Side-chain changes in a minibinder against an SH3 domain-containing protein

The target was an SH3 domain-containing protein from Betaproteobacteria.

Target sequence: MKSRVFNFCHWLVPVATALSVTSGAAHADFRQTSADATIAFEGPSAKATRQYLYSRGTPVEVVVQIEGWLKVRDAMGALSWVEKKALTDRTNVQIKSPTADALATPDAASAIVFRAESGVLLTLVTPQPPNAGAWAQVRHRDGQVGFVRMDALFGL

Starting binder sequence: MKVVVYKMPKPKKTLPDGYTVEFKGGKWKLSKDADKVSEEELKKIFEKLQKKLEKPEKQIVTVKQ

Folding the sequences together gives this model.
Amino acid sequence: MKSRVFNFCHWLVPVATALSVTSGAAHADFRQTSADATIAFEGPSAKATRQYLYSRGTPVEVVVQIEGWLKVRDAMGALSWVEKKALTDRTNVQIKSPTADALATPDAASAIVFRAESGVLLTLVTPQPPNAGAWAQVRHRDGQVGFVRMDALFGL
Amino acid sequence: MKVVVYKMPKPKKTLPDGYTVEFKGGKWKLSKDADKVSEEELKKIFEKLQKKLEKPEKQIVTVKQ
Repeated sequence: MKSRVFNFCHWLVPVATALSVTSGAAHADFRQTSADATIAFEGPSAKATRQYLYSRGTPVEVVVQIEGWLKVRDAMGALSWVEKKALTDRTNVQIKSPTADALATPDAASAIVFRAESGVLLTLVTPQPPNAGAWAQVRHRDGQVGFVRMDALFGL
Repeated sequence: MKVVVYKMPKPKKTLPDGYTVEFKGGKWKLSKDADKVSEEELKKIFEKLQKKLEKPEKQIVTVKQ
């Protein structure tokens, strides 16, 4: 009588290690303004005090959602309310550091392609380029492309 | 070498209706007097100003090698 069938289960380490990595680190919910001028309010009402105007394509982080209204945080950390219909899918990032360099490759030693001041809007081309670590690939409206450190960008 | 530097326009101005606006941190901060202007009129004024933000303001500078 052969009892060898039971030996295969004794040494299998249960894959309890499958619990180890929560790769679902929440990305912030970024959107952007869709109109040439978007009014941001102190509260979720069209009758609330008007605080800010955002230009078209300004990325914002959604932090609260209620019916028809979003509470948003901007690149400088300011909080305000915008109508939900004033926002669209995020395609831009914004320079949040005083200045930032866009480089030819995702390597701090590579050549500067362009430099941008705080508040400049850039189109996100490649959010996580291969082998790029903490760099994002961006395009300026006039066609220049480069790699910017993620810590200089808002909207990722 | 020479590098393009993209800048933001920095208008700080009393507008025709006597209220003030300031561009800072990628947005326009409104004064209290902005509540005296209709939403439609306010948006119209700032649509024109926004076109200046969409035109790249740039400077060519020499960066040491």

All structures and changes in binding described here were computed rather than measured.

The first step made P11I in the starting binder, which served as the initial reference. P11 lay in the second strand and had no steady contact with the target. In the P11I variant, predicted recognition of the target was improved, and it became the reference. I11 made no steady contact either. Elsewhere, binder D35 gained a hydrogen bond to target T49 and binder E54 lost a salt bridge to target R56. Isoleucine suits a strand better than proline, so the benefit may have come through the binder's fold.

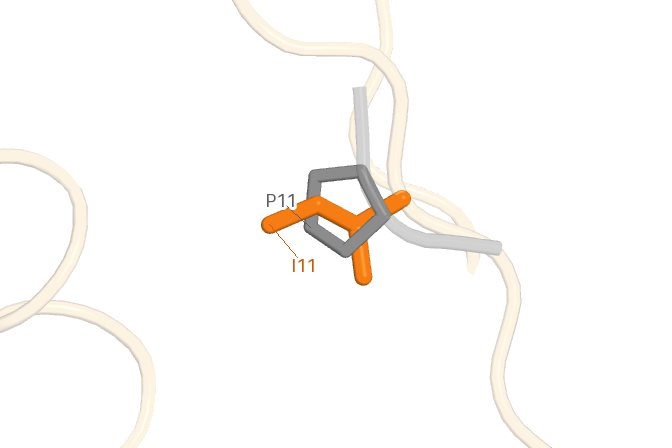
P11I, with the old side chain gray and the new one orange; target residues, blue in other close-ups, are too distant to appear. The close-ups each come from a single predicted structure, whose polar contacts are dashed; the description keeps to bonds found in a majority of the models.

Step 2 made L30S in the fourth strand, where leucine rested against target R50, Q51, Y52 and L53 and paired its backbone with Q51. After L30S, the binder was predicted to bind more loosely. Serine kept none of these contacts steadily, suggesting that a large nonpolar side chain helped hold the strand against the target.

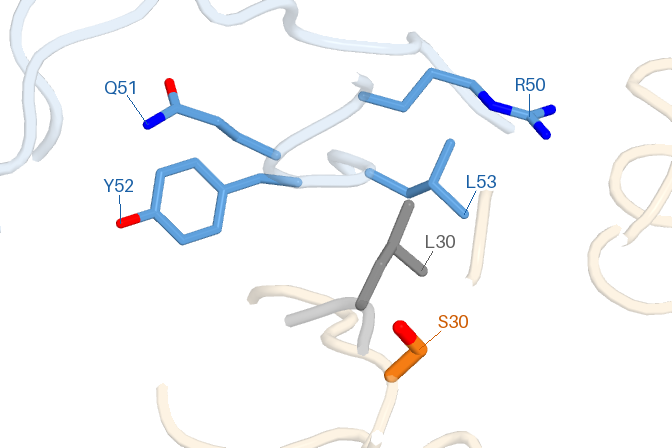
L30S beside target R50, Q51, Y52 and L53.

Step 3 combined K7R/K27W. K7, in a loop, formed a salt bridge with target E117, while K27, in the fourth strand, lay against target Y52 and Y54 and formed a salt bridge with D74. Edited in this way, the binder was expected to bind less strongly. R7 kept its salt bridge, whereas W27 retained the tyrosines but traded target D74 for M76. Losing that charge pair was a plausible cause, although neither mutation was tested alone.

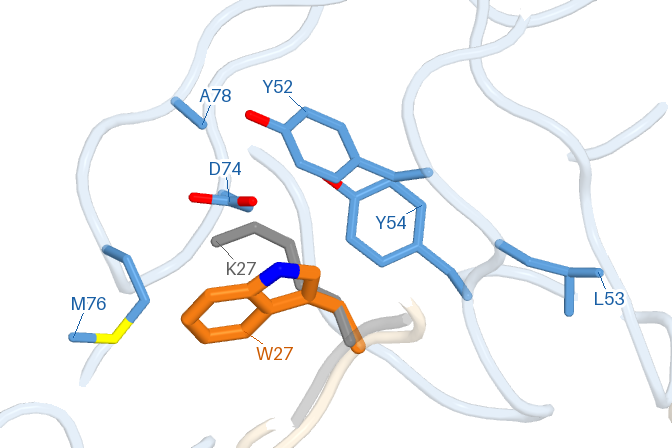
K27W with target Y52, L53, Y54, D74, M76 and A78.

Step 4 made K29G/D35E. K29, in the fourth strand, leaned on target Y52, and D35, in the first helix, hydrogen-bonded to target T49 and the backbone of R50. Following K29G/D35E, modelled binding was reduced. G29 only grazed target Q51 and Y52, and E35 held T49 but lost the bond to R50. Either loss, or the flexibility of glycine within a strand, could have been responsible.

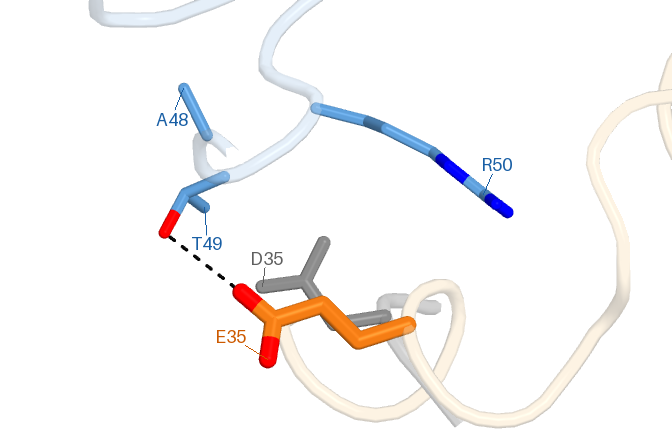
D35E near target A48, T49 and R50.

Step 5 made M1Q at the binder's N terminus, where methionine just brushed target I112. The M1Q variant was about the same as the reference in predicted binding and was not kept. Q1 hydrogen-bonded to the backbone of target I112, but a bond at a presumably mobile chain end may have been worth little.

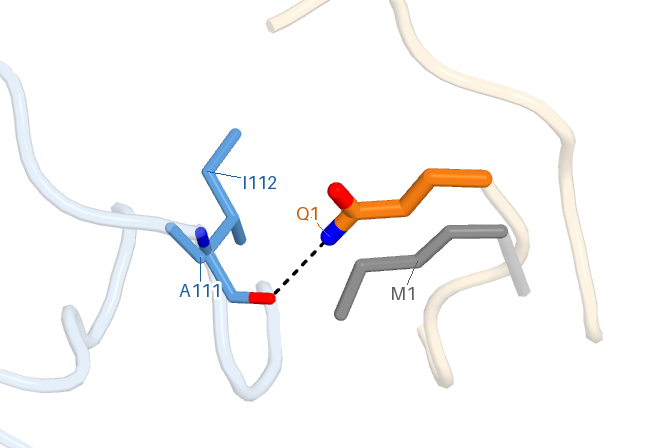
M1Q beside target A111 and I112.

Step 6 made I45T in the second helix, at a position without steady target contact. In the I45T variant, computed recognition of the target was improved, and this design became the reference. T45 also made no steady contact, so the interface contacts did not explain the gain.

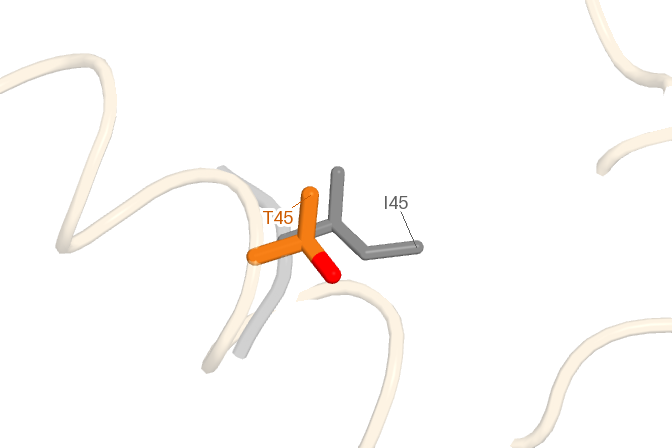
I45T, with no target residue near enough to be drawn.

Step 7 paired K29E/V37S. K29 lay against target Y52, and loop residue V37 hydrogen-bonded through its backbone to target R50. After K29E/V37S, the binder was expected to bind more loosely. Both contacts survived, leaving no evident cause. The charge reversal or the loss of valine's nonpolar bulk may have mattered.

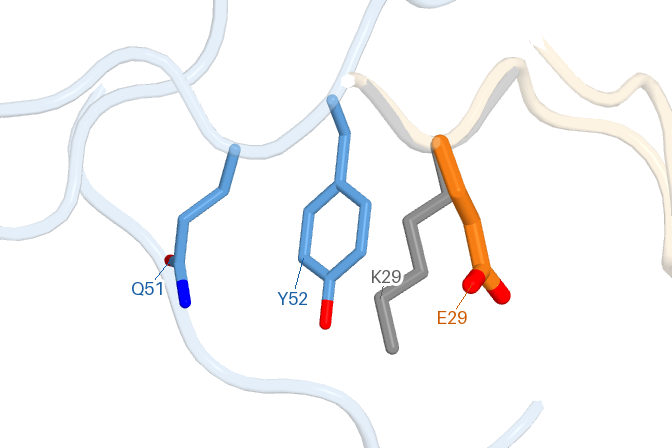
K29E with target Q51 and Y52.

Step 8 made V3F in the first strand, where valine touched target I112 and F114. With this mutation, the binder was predicted to bind about as strongly, and the reference stood. F3 touched target I112 and R115, so the larger side chain apparently exchanged one contact for another without net benefit.

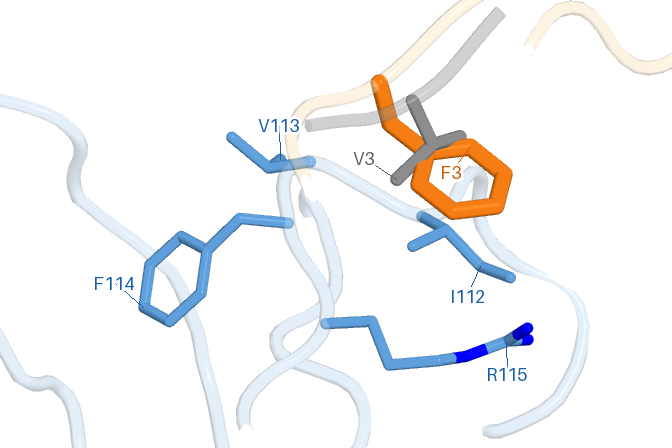
V3F alongside target I112, V113, F114 and R115.

Step 9 combined G26S/L30Q. Loop residue G26 skimmed target Q94 and G119, while L30 nestled against target R50, Q51 and L53 and paired with the Q51 backbone. Following G26S/L30Q, predicted binding was greatly reduced. S26 gained hydrogen bonds to target S55, T58 and Q94, but Q30 lost the backbone pairing and kept only glancing contacts. The resemblance to L30S pointed to the loss of leucine, though G26S may have added to the damage.

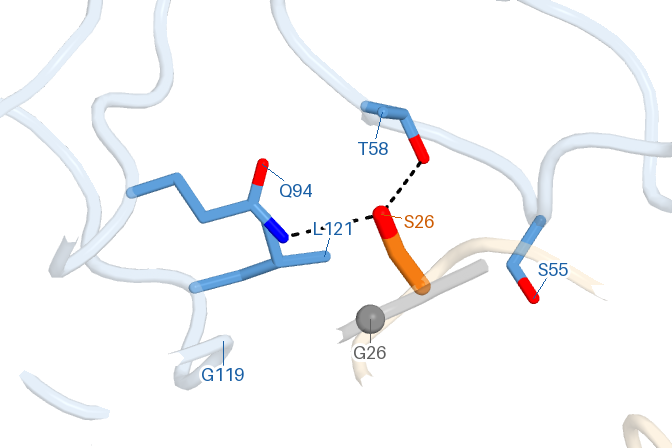
G26S among target S55, T58, Q94, G119 and L121.

Step 10 made G26I/E39F. G26 had only its faint contacts with target Q94 and G119, and E39, in the second helix, touched target I39. The G26I/E39F variant was a weaker predicted binder than the reference. I26 reached target D74, A75, M76 and Q94, and F39 met target I39, F41 and R50, while binder M8 lost its backbone hydrogen bond to target E117. The added bulk may have shifted the binder, or the loop may have needed glycine's freedom to turn.

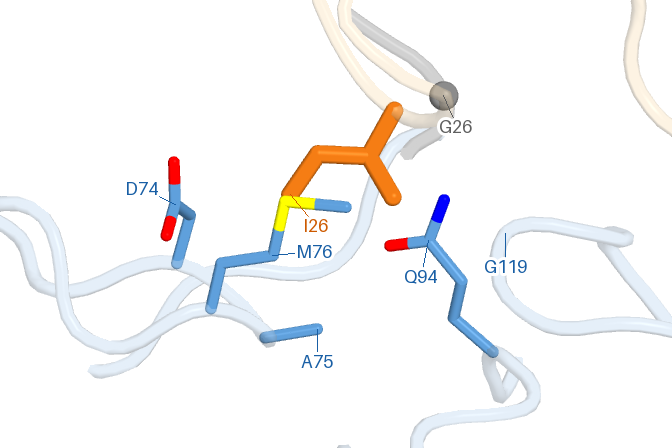
G26I with target D74, A75, M76, Q94 and G119.

Step 11 paired V5E/E47Q. V5, in the first strand, rested on target R115, and E47, in the second helix, sat against the like-charged target D36. In the V5E/E47Q variant, modelled recognition roughly equalled that of the reference, which was retained. E5 still touched target R115 but lay near the negative E117, and Q47 had no steady contact. One repulsion may simply have replaced another.

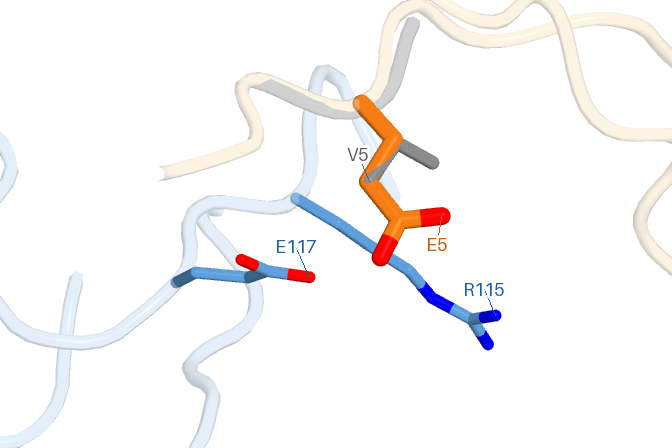
V5E near target R115 and E117.

Step 12 made K27M/S38W. K27 lay along target Y52 and Y54 and paired its charge with D74, while loop residue S38 scarcely reached target R50. After K27M/S38W, the binder was predicted to bind more loosely. M27 touched target Y54, D74 and M76 but could form no salt bridge, and W38 still only grazed R50. Together with step 3, this suggested a need for positive charge at position 27, although both steps included a second mutation.

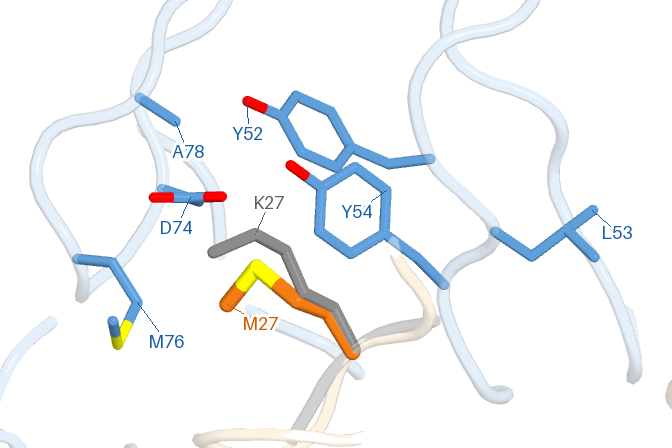
K27M among target Y52, L53, Y54, D74, M76 and A78.

Step 13 made L42F in the second helix, where leucine contacted target I39 and L53. Edited by L42F, the binder was expected to bind less strongly. F42 kept both partners and added target R50, so lost contacts were not the explanation. The rigid ring perhaps fitted this space less comfortably.

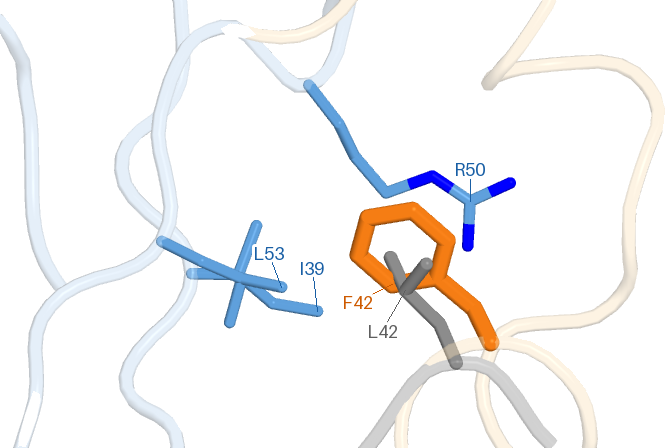
L42F beside target I39, R50 and L53.

Step 14 combined Y6R/K29F. Y6, in the first strand, lay among target F114, A116, V120, H140 and D142, hydrogen-bonded to D142, and paired its backbone with R115 and E117. K29 touched target Y52. Following Y6R/K29F, computed binding was reduced. R6 kept the backbone pairing and made a salt bridge to target D142 and a hydrogen bond to Q144, but lost F114. Binder V5 also lost target R115, while F29 still touched Y52. The new polar bonds may not have made up for the tyrosine ring, though K29F could have contributed.

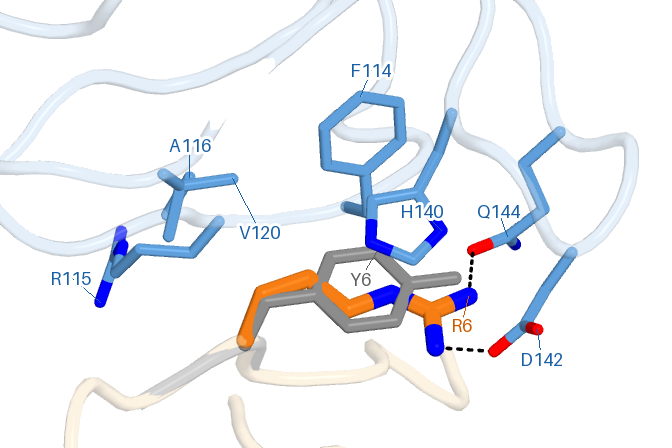
Y6R with target F114, R115, A116, V120, H140, D142 and Q144.

Step 15 made W28R/K58R. W28, in the fourth strand, paired its backbone with target L53, and K58, in the fifth, formed a salt bridge with target D142. The W28R/K58R variant was predicted to be a far weaker binder than the reference. Both interactions persisted and R28 lay against L53, yet binder V3 lost target F114, and binder M8 and D35 lost hydrogen bonds to target E117 and T49, respectively. Such scattered losses hinted at a disturbed fold, possibly from removing the tryptophan, but the two mutations were not separated.

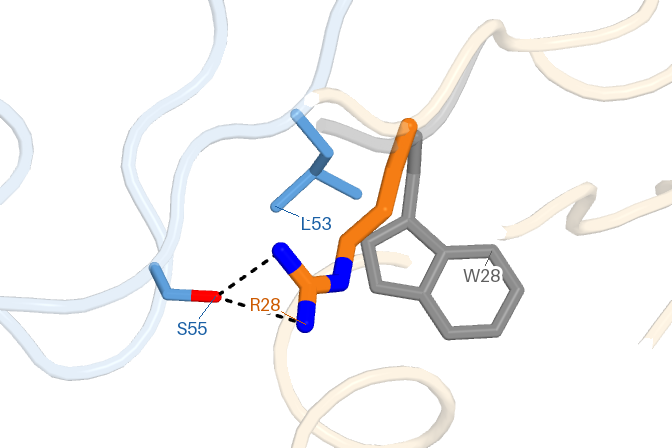
W28R near target L53 and S55.

Step 16 paired D35G/S38D. D35 hydrogen-bonded to target T49 and the R50 backbone, and S38 lay at the fringe of R50. In the D35G/S38D variant, predicted recognition was poorer than in the reference. Both new residues merely brushed target R50. As in step 4, the bond from position 35 to the R50 backbone was gone, which suggested that aspartate had a suitable reach there. Glycine may also have loosened the helix.

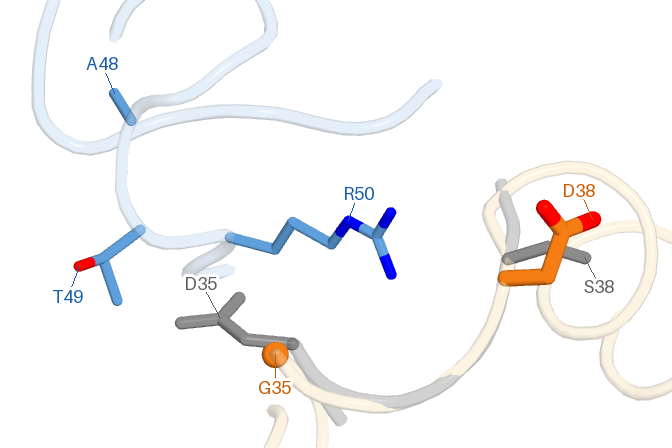
D35G/S38D with target A48, T49 and R50.

Step 17 made F46V/P56L in the second helix. F46 rested on target L53, and P56 lightly touched target H140 and D142. After F46V/P56L, the binder was predicted to bind tighter, and both mutations entered the reference. V46 kept the L53 contact and L56 had no steady partner. However, binder E57 gained a hydrogen bond to target H140 and a salt bridge to R141, and binder E47 reached target A37, while binder V3 and L30 lost target I112 and L53, respectively. The pair may have let the helix settle more favorably, with neither mutation assignable as the cause.

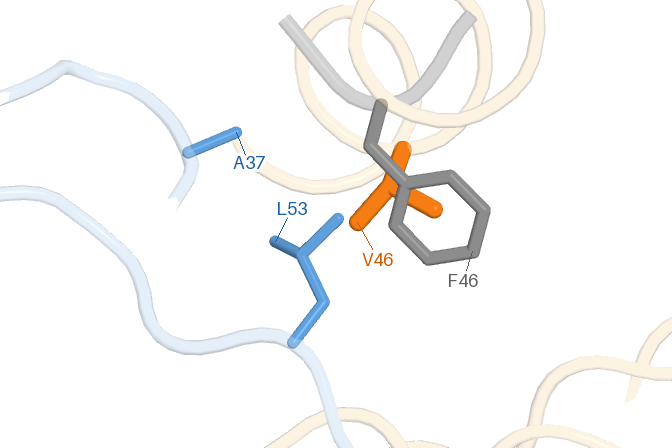
F46V beside target A37 and L53.

Step 18 made V4P in the first strand, where valine paired its backbone with target R115. With V4P, the binder was expected to bind about as strongly, and the mutation was not kept. P4 preserved the pairing and touched target F114 and Q144, while binder Y6 lost its contact with Q144. Gains and losses in this region appeared to balance.

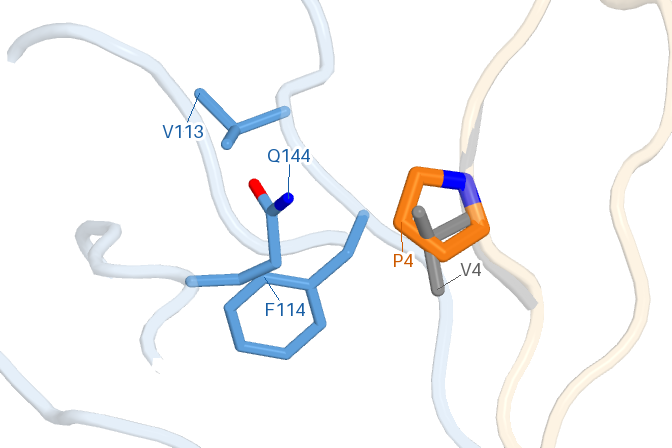
V4P with target V113, F114 and Q144.

Step 19 combined M8Y/Q50K. Loop residue M8 lay on target G119 and V120 and hydrogen-bonded through its backbone to E117, while Q50, in the second helix, touched target S55. The M8Y/Q50K variant was a weaker predicted binder than the reference. Both new side chains kept the old packing partners, but target E117 lost its hydrogen bond to position 8 and its salt bridge to binder K7. Tyrosine may have displaced the loop, although an effect of Q50K could not be excluded.

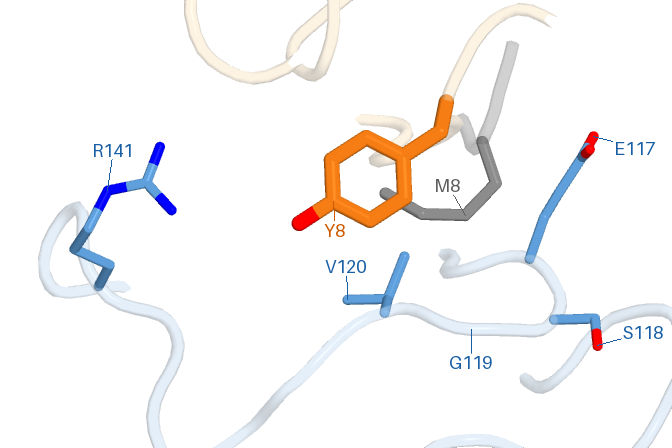
M8Y among target E117, S118, G119, V120 and R141.

The best design of the series carried P11I/I45T/F46V/P56L. Its predicted binding was far better than that of the starting binder, and its interface was modelled with confidence.

Final binder sequence: MKVVVYKMPKIKKTLPDGYTVEFKGGKWKLSKDADKVSEEELKKTVEKLQKKLEKLEKQIVTVKQ

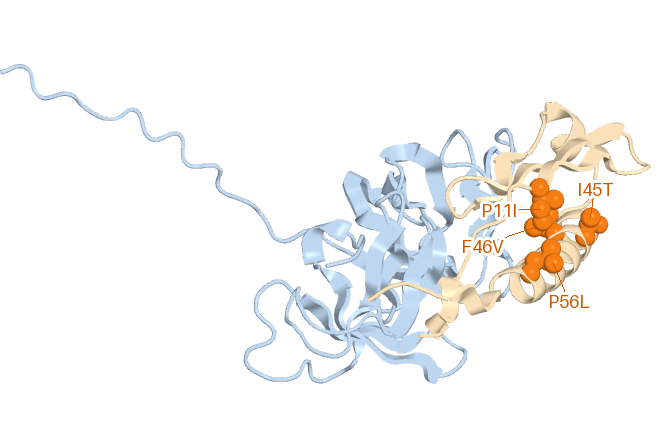
The final complex, with the target pale blue, the binder pale orange and the side chains that differ from the start as orange spheres.

Overall, the predictions favored a binder that paired its backbone with two stretches of the target. Along target R115 to V120, binder V4 and Y6 supplied the pairing, and the preferred side chains were an aromatic tyrosine at 6, a positive residue at 7 facing target E117, and a flexible methionine at 8. Along target Q51 to L53, binder W28 and L30 supplied it, with the clearest evidence supporting nonpolar leucine at 30. Paired mutations also suggested keeping glycine at 26, lysine at 27 for target D74, tryptophan at 28, lysine at 29 against target Y52, and aspartate at 35 for target T49 and R50. In the best design, binder E57 and K58 met the opposite charges of target R141 and D142.

The predictions disfavored polar replacements at binder position 30, phenylalanine at 42, and variants lacking the charge at 27. Extra contacts from larger side chains did not by themselves help. The favored mutations instead lay mostly away from direct contact, where they probably improved how the binder presented its strands and second helix to the target.